The nanobody covered a mixed surface on its target, a DUF6985 domain-containing protein from Burkholderiales: strands bearing acidic side chains, an adjoining loop, a partly hydrophobic patch around a helix, and the C-terminus. All structures here were computed, and each statement about binding is a prediction drawn from a modelled interface, not a measurement.

Target sequence: MNKLKDRVLGDLNYDYGWTRPYRCIFLGKAISVNLAISCDEDDEIESSQREAFQRFDEKADLFLAQAEEAIFGYYQDNCQEYRDRFGMEFADELAPIIHSPSQLGAIVLLTEIIIQPSFGENERIVGLLYDCSWEPSLGLAVKFVDECLEEVGVQDIVL

Starting nanobody: QVQLVESGGGMVQPGGSLRLSCAASGFTVLLWDMSWVRRAPGKGPEWVSYITGPSGTTDYADSVKGRFTISRDNAKNTLYLQMNSLKPEDTALYYCARSRMIRGLVRPSIWGQGTQVTVSS

The predicted pose of the binder on its target:
């Protein structure tokens, strides 16, 4: 397994990108997720990726809380459609009716933070990747561009 | 808390069979996409098999089609991999994973600790 020591990103192992554990707060609880720096092994990590991580890490609790609020709004907009798809047998497990972001813990789990390259465009792109009960195959993501929440959707929006 | 624990690995001769088990806790296996992934010595992860949540649609890597079968037991909340006609190149640490299908690729999100399978004459 290839290793890389980066002054900004820390000690990384190559596993479909440069990765390491990252500790953060998700729905009020301390957790450890995968931090992935998306980069082919033969390519260099971009300065925009280092800067994206630095800016994200400085205010990680704020960005994560913002993402949780945005996911709640996204879920509320689509919940009834999900429930109709699952039917009475599974709706309460996979798409429960909830009334606040704090109830997302039963249906959403942050699993990965990915830092995408800009390919010379100098954008700072951070994706938060979640498992979610209402879309087990495509998952859930929140995309930040230059520290601004840009989109909530399936993980294809950042991968 | 979500946890996956694999078992059933061991040493077997070429042509033999093994059945791997993956006990899941903290979620209902039937409702999530699940996969088996393996790491051969000195190599990165290789996807082996995939089963979709409620629909139960299965798929396999070409190297194992016809020899391996993914299945699950809802009462025990357990995922299985039946491995028949084993070959030396199947030697690896085998993981079960809760996974997603993104742009045609299996992307594991939660991993177990793995169980070793060794096929040698």
């Amino acid at each position: 397994m290839n290793k890389l020591k980066d002054r900004v990103l820390g000690d990384l192992n190559y596993d479909y990108g440069w990765t390491r554990p990252y500790r953060c707060i998700f729905l009020g609880k301390a957790i450890s997720v995968n931090l992935a720096i998306s980069c082919d092994e033969d390519d260099e990590i971009e300065s925009s990726q280092r800067e994206a991580f630095q800016r994200f890490d400085e205010k990680a609790d704020l960005f994560l809380a913002q993402a949780e609020e945005a996911i709640f709004g996204y879920y509320q907009d689509n919940c009834q459609e999900y429930r109709d798809r699952f039917g009475m047998e599974f709706a309460d497990e996979l798409a429960p009716i909830i009334h606040s972001p704090s109830q997302l813990g039963a249906i959403v789990l942050l699993t990965e933070i990915i830092i995408q390259p800009s390919f010379g465009e100098n954008e700072r792109i951070v994706g938060l990747l979640y498992d979610c009960s209402w879309e087990p195959s495509l998952g859930l993501a929140v995309k930040f561009v230059d520290e601004c929440l840009e989109e909530v959707g399936v993980q294809d929006i950042v991968l | 808390q979500v946890q996956l624990v694999e078992s059933g690995g061991g040493m077997v001769q070429p042509g033999g069979s093994l059945r791997l088990s993956c006990a899941a806790s903290g979620f209902t296996v039937l409702l999530w996409d699940m996969s088996w992934v393996r790491r051969a010595p000195g190599k990165g992860p290789e996807w082996v098999s995939y089963i979709t949540g409620p629909s139960g649609t299965t798929d396999y890597a070409d190297s194992v089609k016809g020899r391996f079968t993914i299945s699950r037991d809802n009462a025990k909340n357990t995922l299985y991999l039946q491995m028949n006609s084993l070959k030396p190149e199947d030697t690896a640490l085998y993981y079960c994973a809760r996974s997603r299908m993104i742009r045609g690729l299996v992307r594991p999100s939660i991993w177990g600790q793995g169980t070793q399978v060794t096929v040698s004459s």

Residues are numbered sequentially along each chain, not by an antibody scheme. Every swap was made in the nanobody, on the best design so far, called the reference.

## Pro54 to Leu

Pro54 in CDR2, which had no consistent contact with the target, was replaced by Leu. By the model, the variant was more likely to bind, and it became the reference. Leu54 lay against target Phe90, suggesting that the longer hydrocarbon side chain extended the hydrophobic contact.

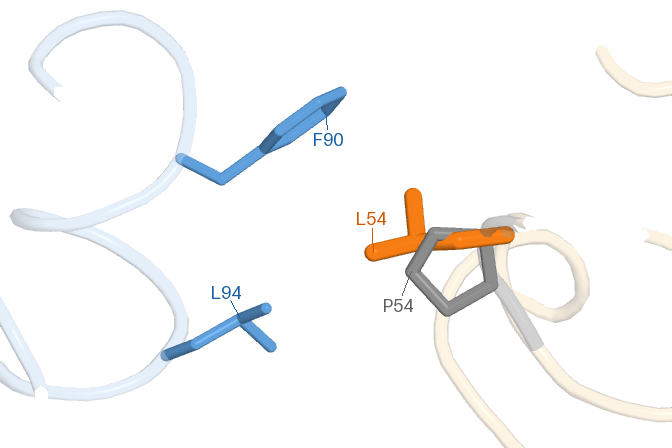
Pro54 to Leu near target Phe90 and Leu94, with the old side chain gray, the new one orange and target residues blue. Dashes in these pictures mark polar contacts in a single prediction; the text goes by what most predictions agree on, which may be fewer bonds.

## Asp33 to Pro, Arg98 to Leu

Pro replaced Asp33 in CDR1, hydrogen-bonded to target Ser137, and Leu replaced Arg98 in CDR3, salt-bridged to target Asp131. The model made binding far less likely and gave no reliable placement. Neither new side chain could supply those polar interactions, though their separate effects were unresolved.

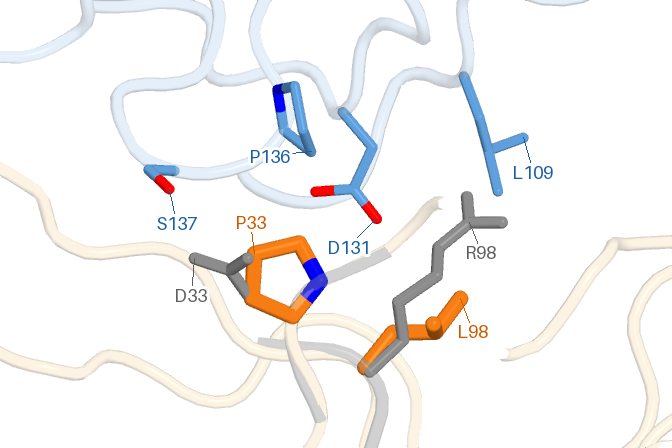
Asp33 to Pro and Arg98 to Leu on the reference pose, with target Asp131 and Ser137.

## Arg100 to Tyr, Arg107 to Gln

In CDR3, Arg100 became Tyr and Arg107 became Gln. The former had paired with target Asp131 and contacted Ser137 and Gln155; the latter had paired with target Glu112 and touched Leu159. Predicted binding was far less likely, with no dependable complex. Removing positive charges facing an acidic surface was a plausible cause, but neither swap was isolated.

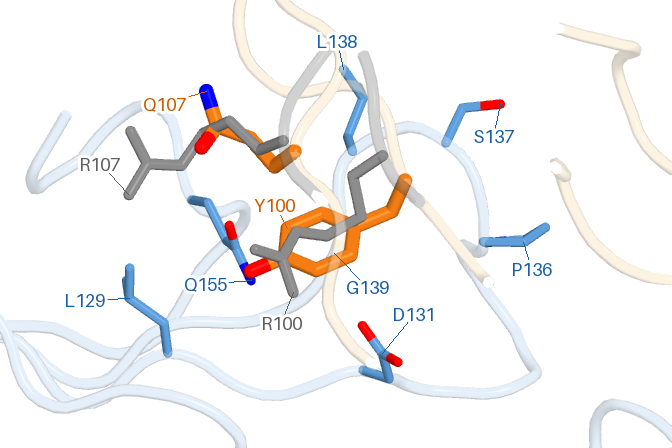
Arg100 to Tyr and Arg107 to Gln on the reference pose, with target Asp131, Ser137 and Gln155.

## Arg98 to Asn, Ser99 to Ile

Arg98, the partner of target Asp131, became Asn, while its CDR3 neighbour Ser99, which grazed target Pro136, became Ile. This variant was far less likely to bind in the model, and its position was uncertain. Short, neutral Asn could not keep the salt bridge, although Ile99 may also have contributed.

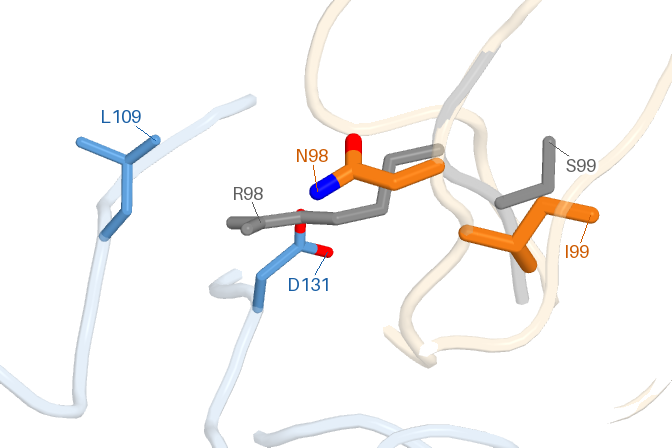
Arg98 to Asn and Ser99 to Ile on the reference pose, with target Leu109 and Asp131.

## Arg103 to Gly

Gly replaced Arg103 in CDR3, which had rested against target Asp156 and Leu159 and hydrogen-bonded to their backbones. The model judged binding less likely. Gly103 only brushed target Asp156, so the loss probably reflected the missing side chain's hold on the C-terminal segment.

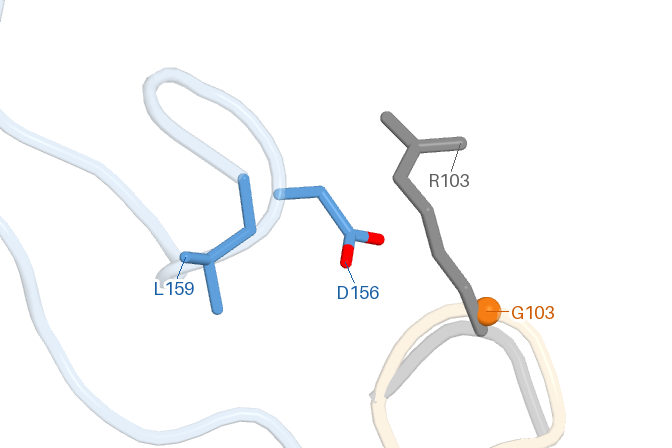
Arg103 to Gly beside target Asp156 and Leu159.

## Leu31 to Phe, Ile102 to Arg

Leu31 in CDR1, against target Phe90, Glu93 and Leu94, became Phe. Ile102 in CDR3, against target Leu138, Gln155 and Leu159, became Arg. The variant was computed to be less likely to bind.

Phe31 kept the same neighbours, while Arg102 still touched target Leu159 and gained a salt bridge to Glu112. However, the nanobody lost the Arg39 salt bridge to target Asp15 and the backbone hydrogen bonds from Pro45 and Met101 to target Tyr16 and Ser137, respectively. Together, the swaps may have shifted its seating.

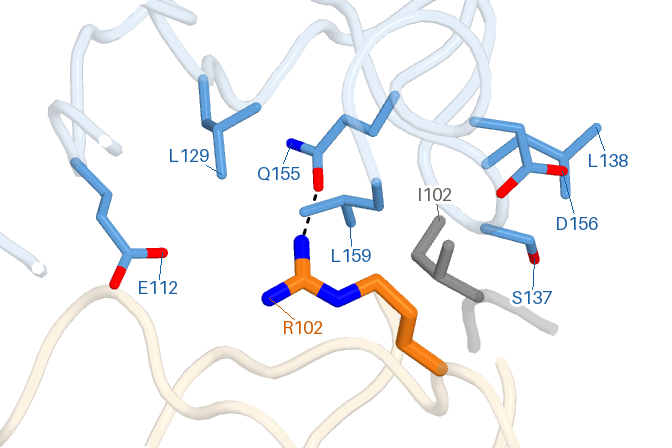
Ile102 to Arg among target Glu112, Leu138, Gln155 and Leu159.

## Gly53 to Ala

Gly53 in CDR2, without a persistent target contact, became Ala. Binding was less likely, by the model. Ala53 reached target Pro136, but framework Pro45 lost its backbone hydrogen bond to target Tyr16, which may have outweighed the small added contact.

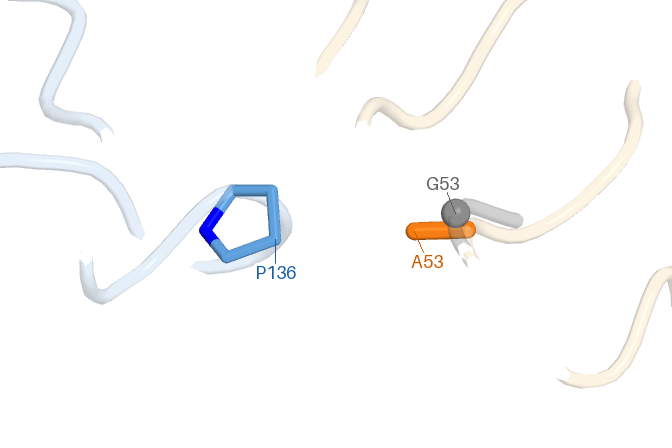
Gly53 to Ala beside target Pro136.

## Leu31 to Arg, Arg98 to Asn

Arg replaced Leu31 on the patch formed by target Phe90, Glu93 and Leu94, and Asn replaced Arg98 opposite target Asp131. The model rated the variant far less likely to bind and could not place it securely. Either a charge on that largely hydrophobic patch or the missing salt bridge could have contributed.

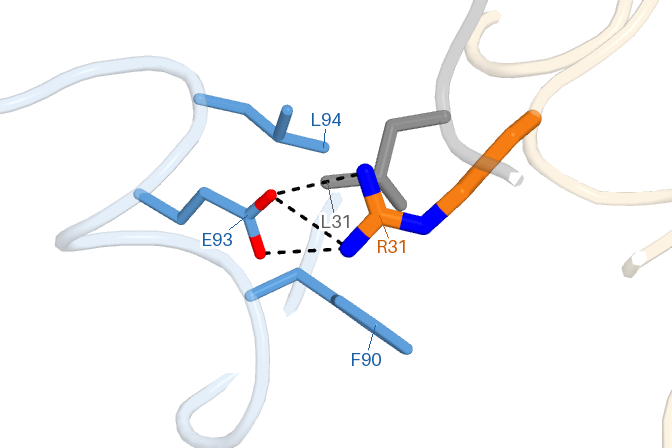
Leu31 to Arg near target Phe90, Glu93 and Leu94.

## Leu31 to Val

Leu31, touching target Phe90, Glu93 and Leu94, was next shortened to Val. This made predicted binding less likely. Val31 retained the two hydrophobic partners but no longer met target Glu93, suggesting that it covered the patch less fully.

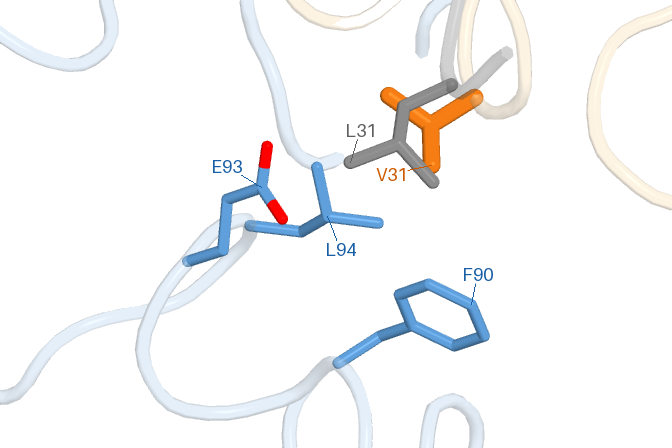
Leu31 to Val near target Phe90, Glu93 and Leu94.

## Arg107 to Lys, Ser109 to Arg

Lys replaced Arg107, the partner of target Glu112, and Arg replaced Ser109 in CDR3, which had touched target Thr111 and hydrogen-bonded to Asp131. Modelled binding became far less likely, and no trustworthy arrangement emerged. Extra positive charge was apparently insufficient: Arg109 may have been too bulky, or Lys107 a poor geometric substitute.

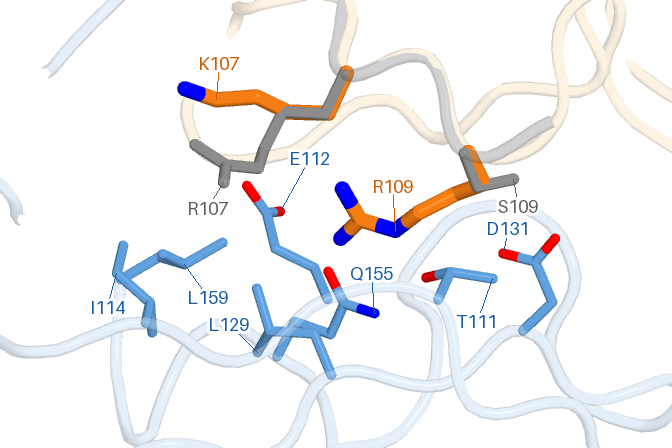
Arg107 to Lys and Ser109 to Arg on the reference pose, with target Thr111, Glu112 and Asp131.

## Ser99 to Ile

Ser99, in marginal contact with target Pro136, was changed to Ile alone. The variant was far less likely to bind, according to the model, and lacked a well-defined placement. The contacts did not explain this; a bulky, branched residue may have disturbed the shape of CDR3.

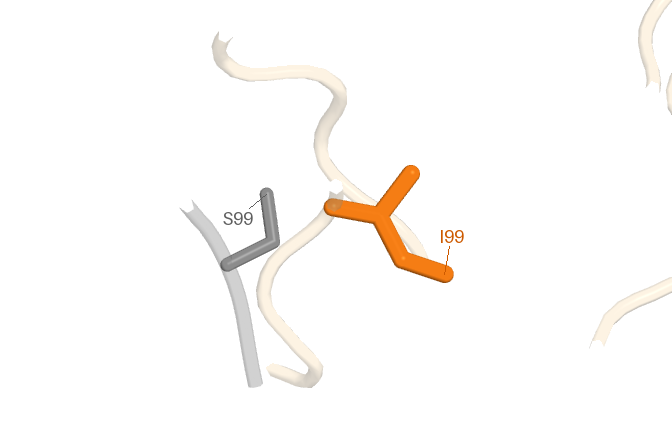
Ser99 to Ile, with no target residue near enough to draw.

## Trp32 to Tyr

Trp32 in CDR1, spanning target Asp131, Cys132, Ser133 and Pro136, became Tyr. The model found binding far less likely and left the interface unresolved. The smaller ring probably could not replace the broad face of the indole.

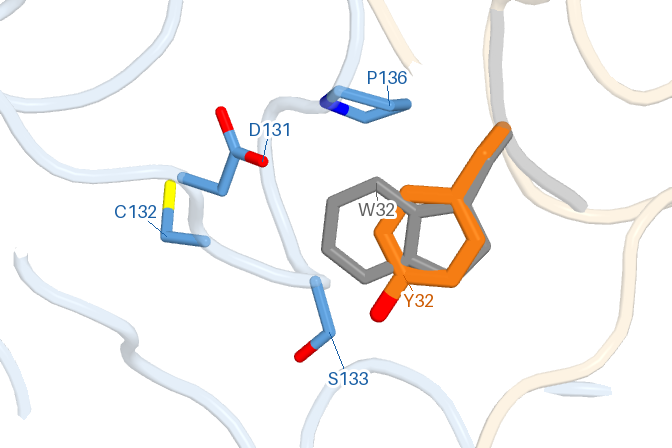
Trp32 to Tyr on the reference pose, with target Asp131, Cys132, Ser133 and Pro136.

## Arg103 to His

His replaced Arg103, which had hydrogen-bonded to the target backbone at Asp156 and Leu159. By the model, the variant was about as likely to bind as the reference, which was retained. His103 lay against target Asp156 and hydrogen-bonded to the Leu159 backbone, apparently preserving enough of arginine's role.

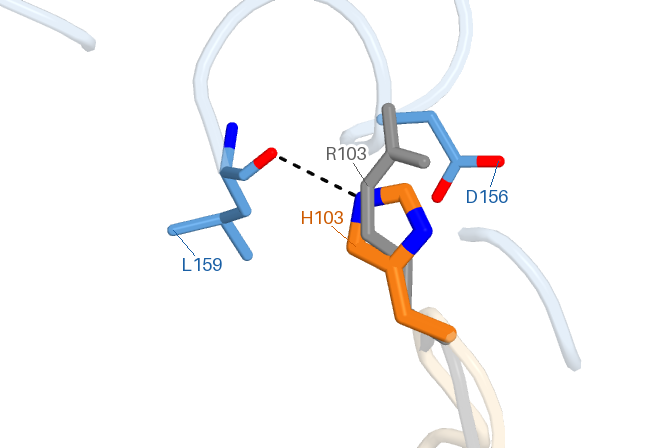
Arg103 to His beside target Asp156 and Leu159.

## Arg98 to Met

Arg98, salt-bridged to target Asp131, was swapped for Met alone. Binding was predicted to be far less likely, with no reliable pose. Because Met is long but uncharged, this pointed to the charged group as the requirement, consistent with the Leu98 and Asn98 variants.

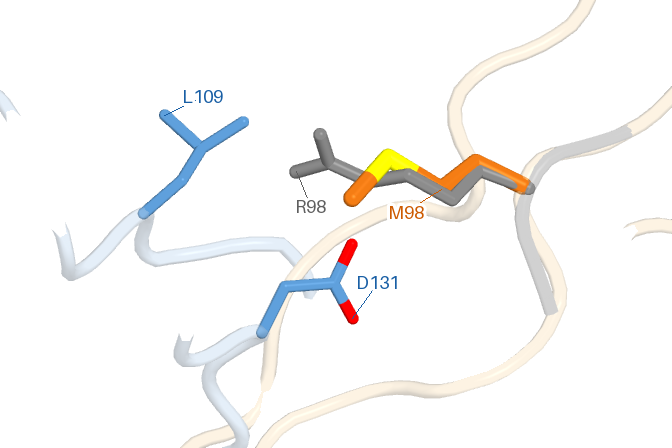
Arg98 to Met on the reference pose, with target Leu109 and Asp131.

## Asp33 to Gly

Gly replaced Asp33, which had touched and hydrogen-bonded to target Ser137. The model considered this variant far less likely to bind and settled on no clear complex. Losing the side-chain interaction, perhaps alongside greater CDR1 flexibility, was the likely cause.

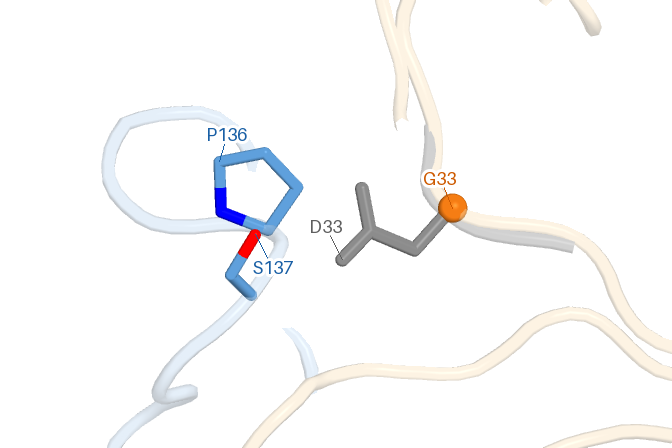
Asp33 to Gly on the reference pose, with target Pro136 and Ser137.

## Arg103 to Leu

Arg103, lying along target Asp156 and Leu159, was changed to Leu. In the model, the variant was less likely to bind. Leu103 touched target Leu159 without hydrogen bonding. Taken with Gly and His, this suggested that the position favored a donor for the target backbone.

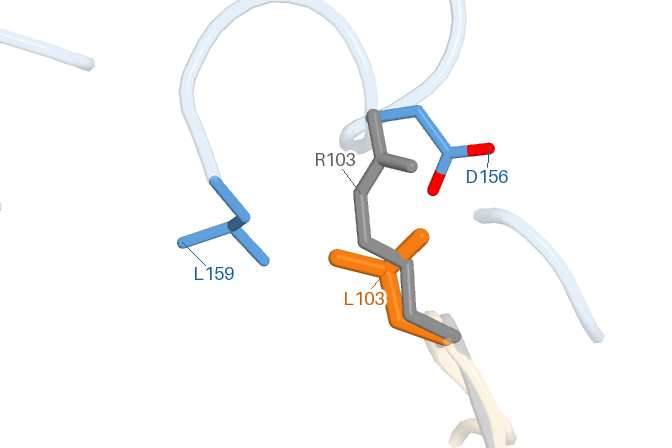
Arg103 to Leu beside target Asp156 and Leu159.

## Ile110 to Met

Ile110, at the end of CDR3 against target Leu109, became Met. Computed binding was far less likely, and the new contacts could not be assigned. One hydrophobic contact hardly explained so large an effect; branched Ile may also have supported the loop's base.

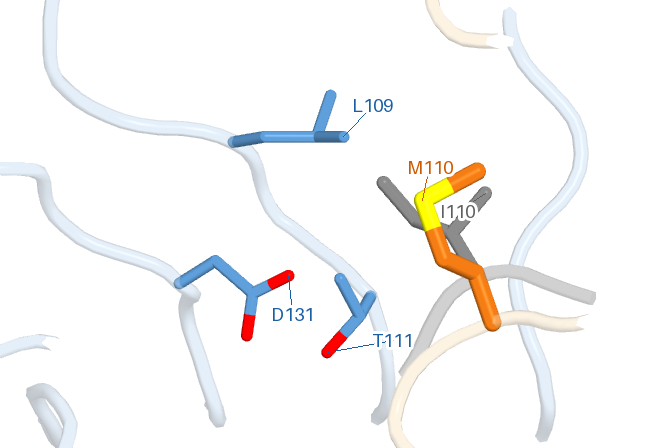
Ile110 to Met near target Leu109, Thr111 and Asp131.

## Gly53 to Ala, Arg100 to His

Gly53, with no regular target partner, became Ala, while Arg100, which engaged target Asp131, Ser137 and Gln155, became His. By the model, the variant was far more likely to bind, and it became the reference.

Ala53 met target Pro136. His100 hydrogen-bonded to target Asp131 and fitted against it, Ser137 and Gly139, while nanobody Thr28 lost its hydrogen bond to target Glu93. Since Ala53 alone had been unfavorable, His100 appeared to drive the gain, at least in this background, perhaps because its compact ring fitted the loop while retaining a polar link. His100 was never tested without Ala53.

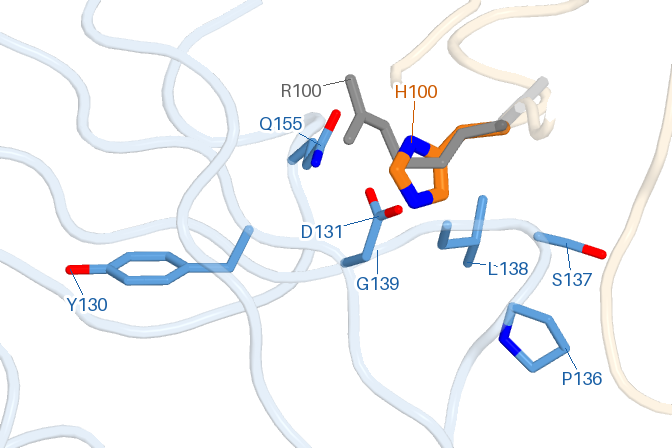
Arg100 to His among target Asp131, Ser137, Gly139 and Gln155.

## Requirements of the target surface

The best design overall carried Pro54 to Leu, Gly53 to Ala and Arg100 to His, and was predicted to be far more likely to bind than the start.

Final nanobody: QVQLVESGGGMVQPGGSLRLSCAASGFTVLLWDMSWVRRAPGKGPEWVSYITALSGTTDYADSVKGRFTISRDNAKNTLYLQMNSLKPEDTALYYCARSHMIRGLVRPSIWGQGTQVTVSS

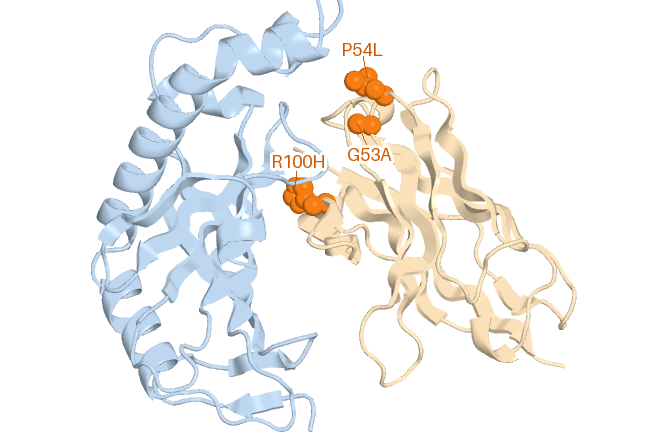
The final complex, with the target pale blue, the nanobody pale orange, and its Ala53, Leu54 and His100 side chains as orange spheres.

The predictions favored a closely fitted polar centre around target Asp131: positive Arg98, hydrogen-bonding His100 and small Ser109, flanked by the broad ring of Trp32. Nanobody Asp33 and the Met101 backbone held target Ser137, while Arg107 paired with target Glu112. At the target's C-terminus, a hydrogen-bond donor such as Arg or His suited nanobody position 103. Framework Arg39 and Pro45 added contacts with target Asp15 and Tyr16.

Around that centre, the model favored aliphatic side chains: Leu31 and Leu54 on target Phe90, and probably Ile102 on target Leu138 and Leu159. It also favored keeping Ser99 and Ile110, although neither was a clear contact in the final complex. The predictions argued against neutralizing Arg98, shrinking Leu31, Trp32 or Asp33, and adding arginines merely because the target surface is acidic.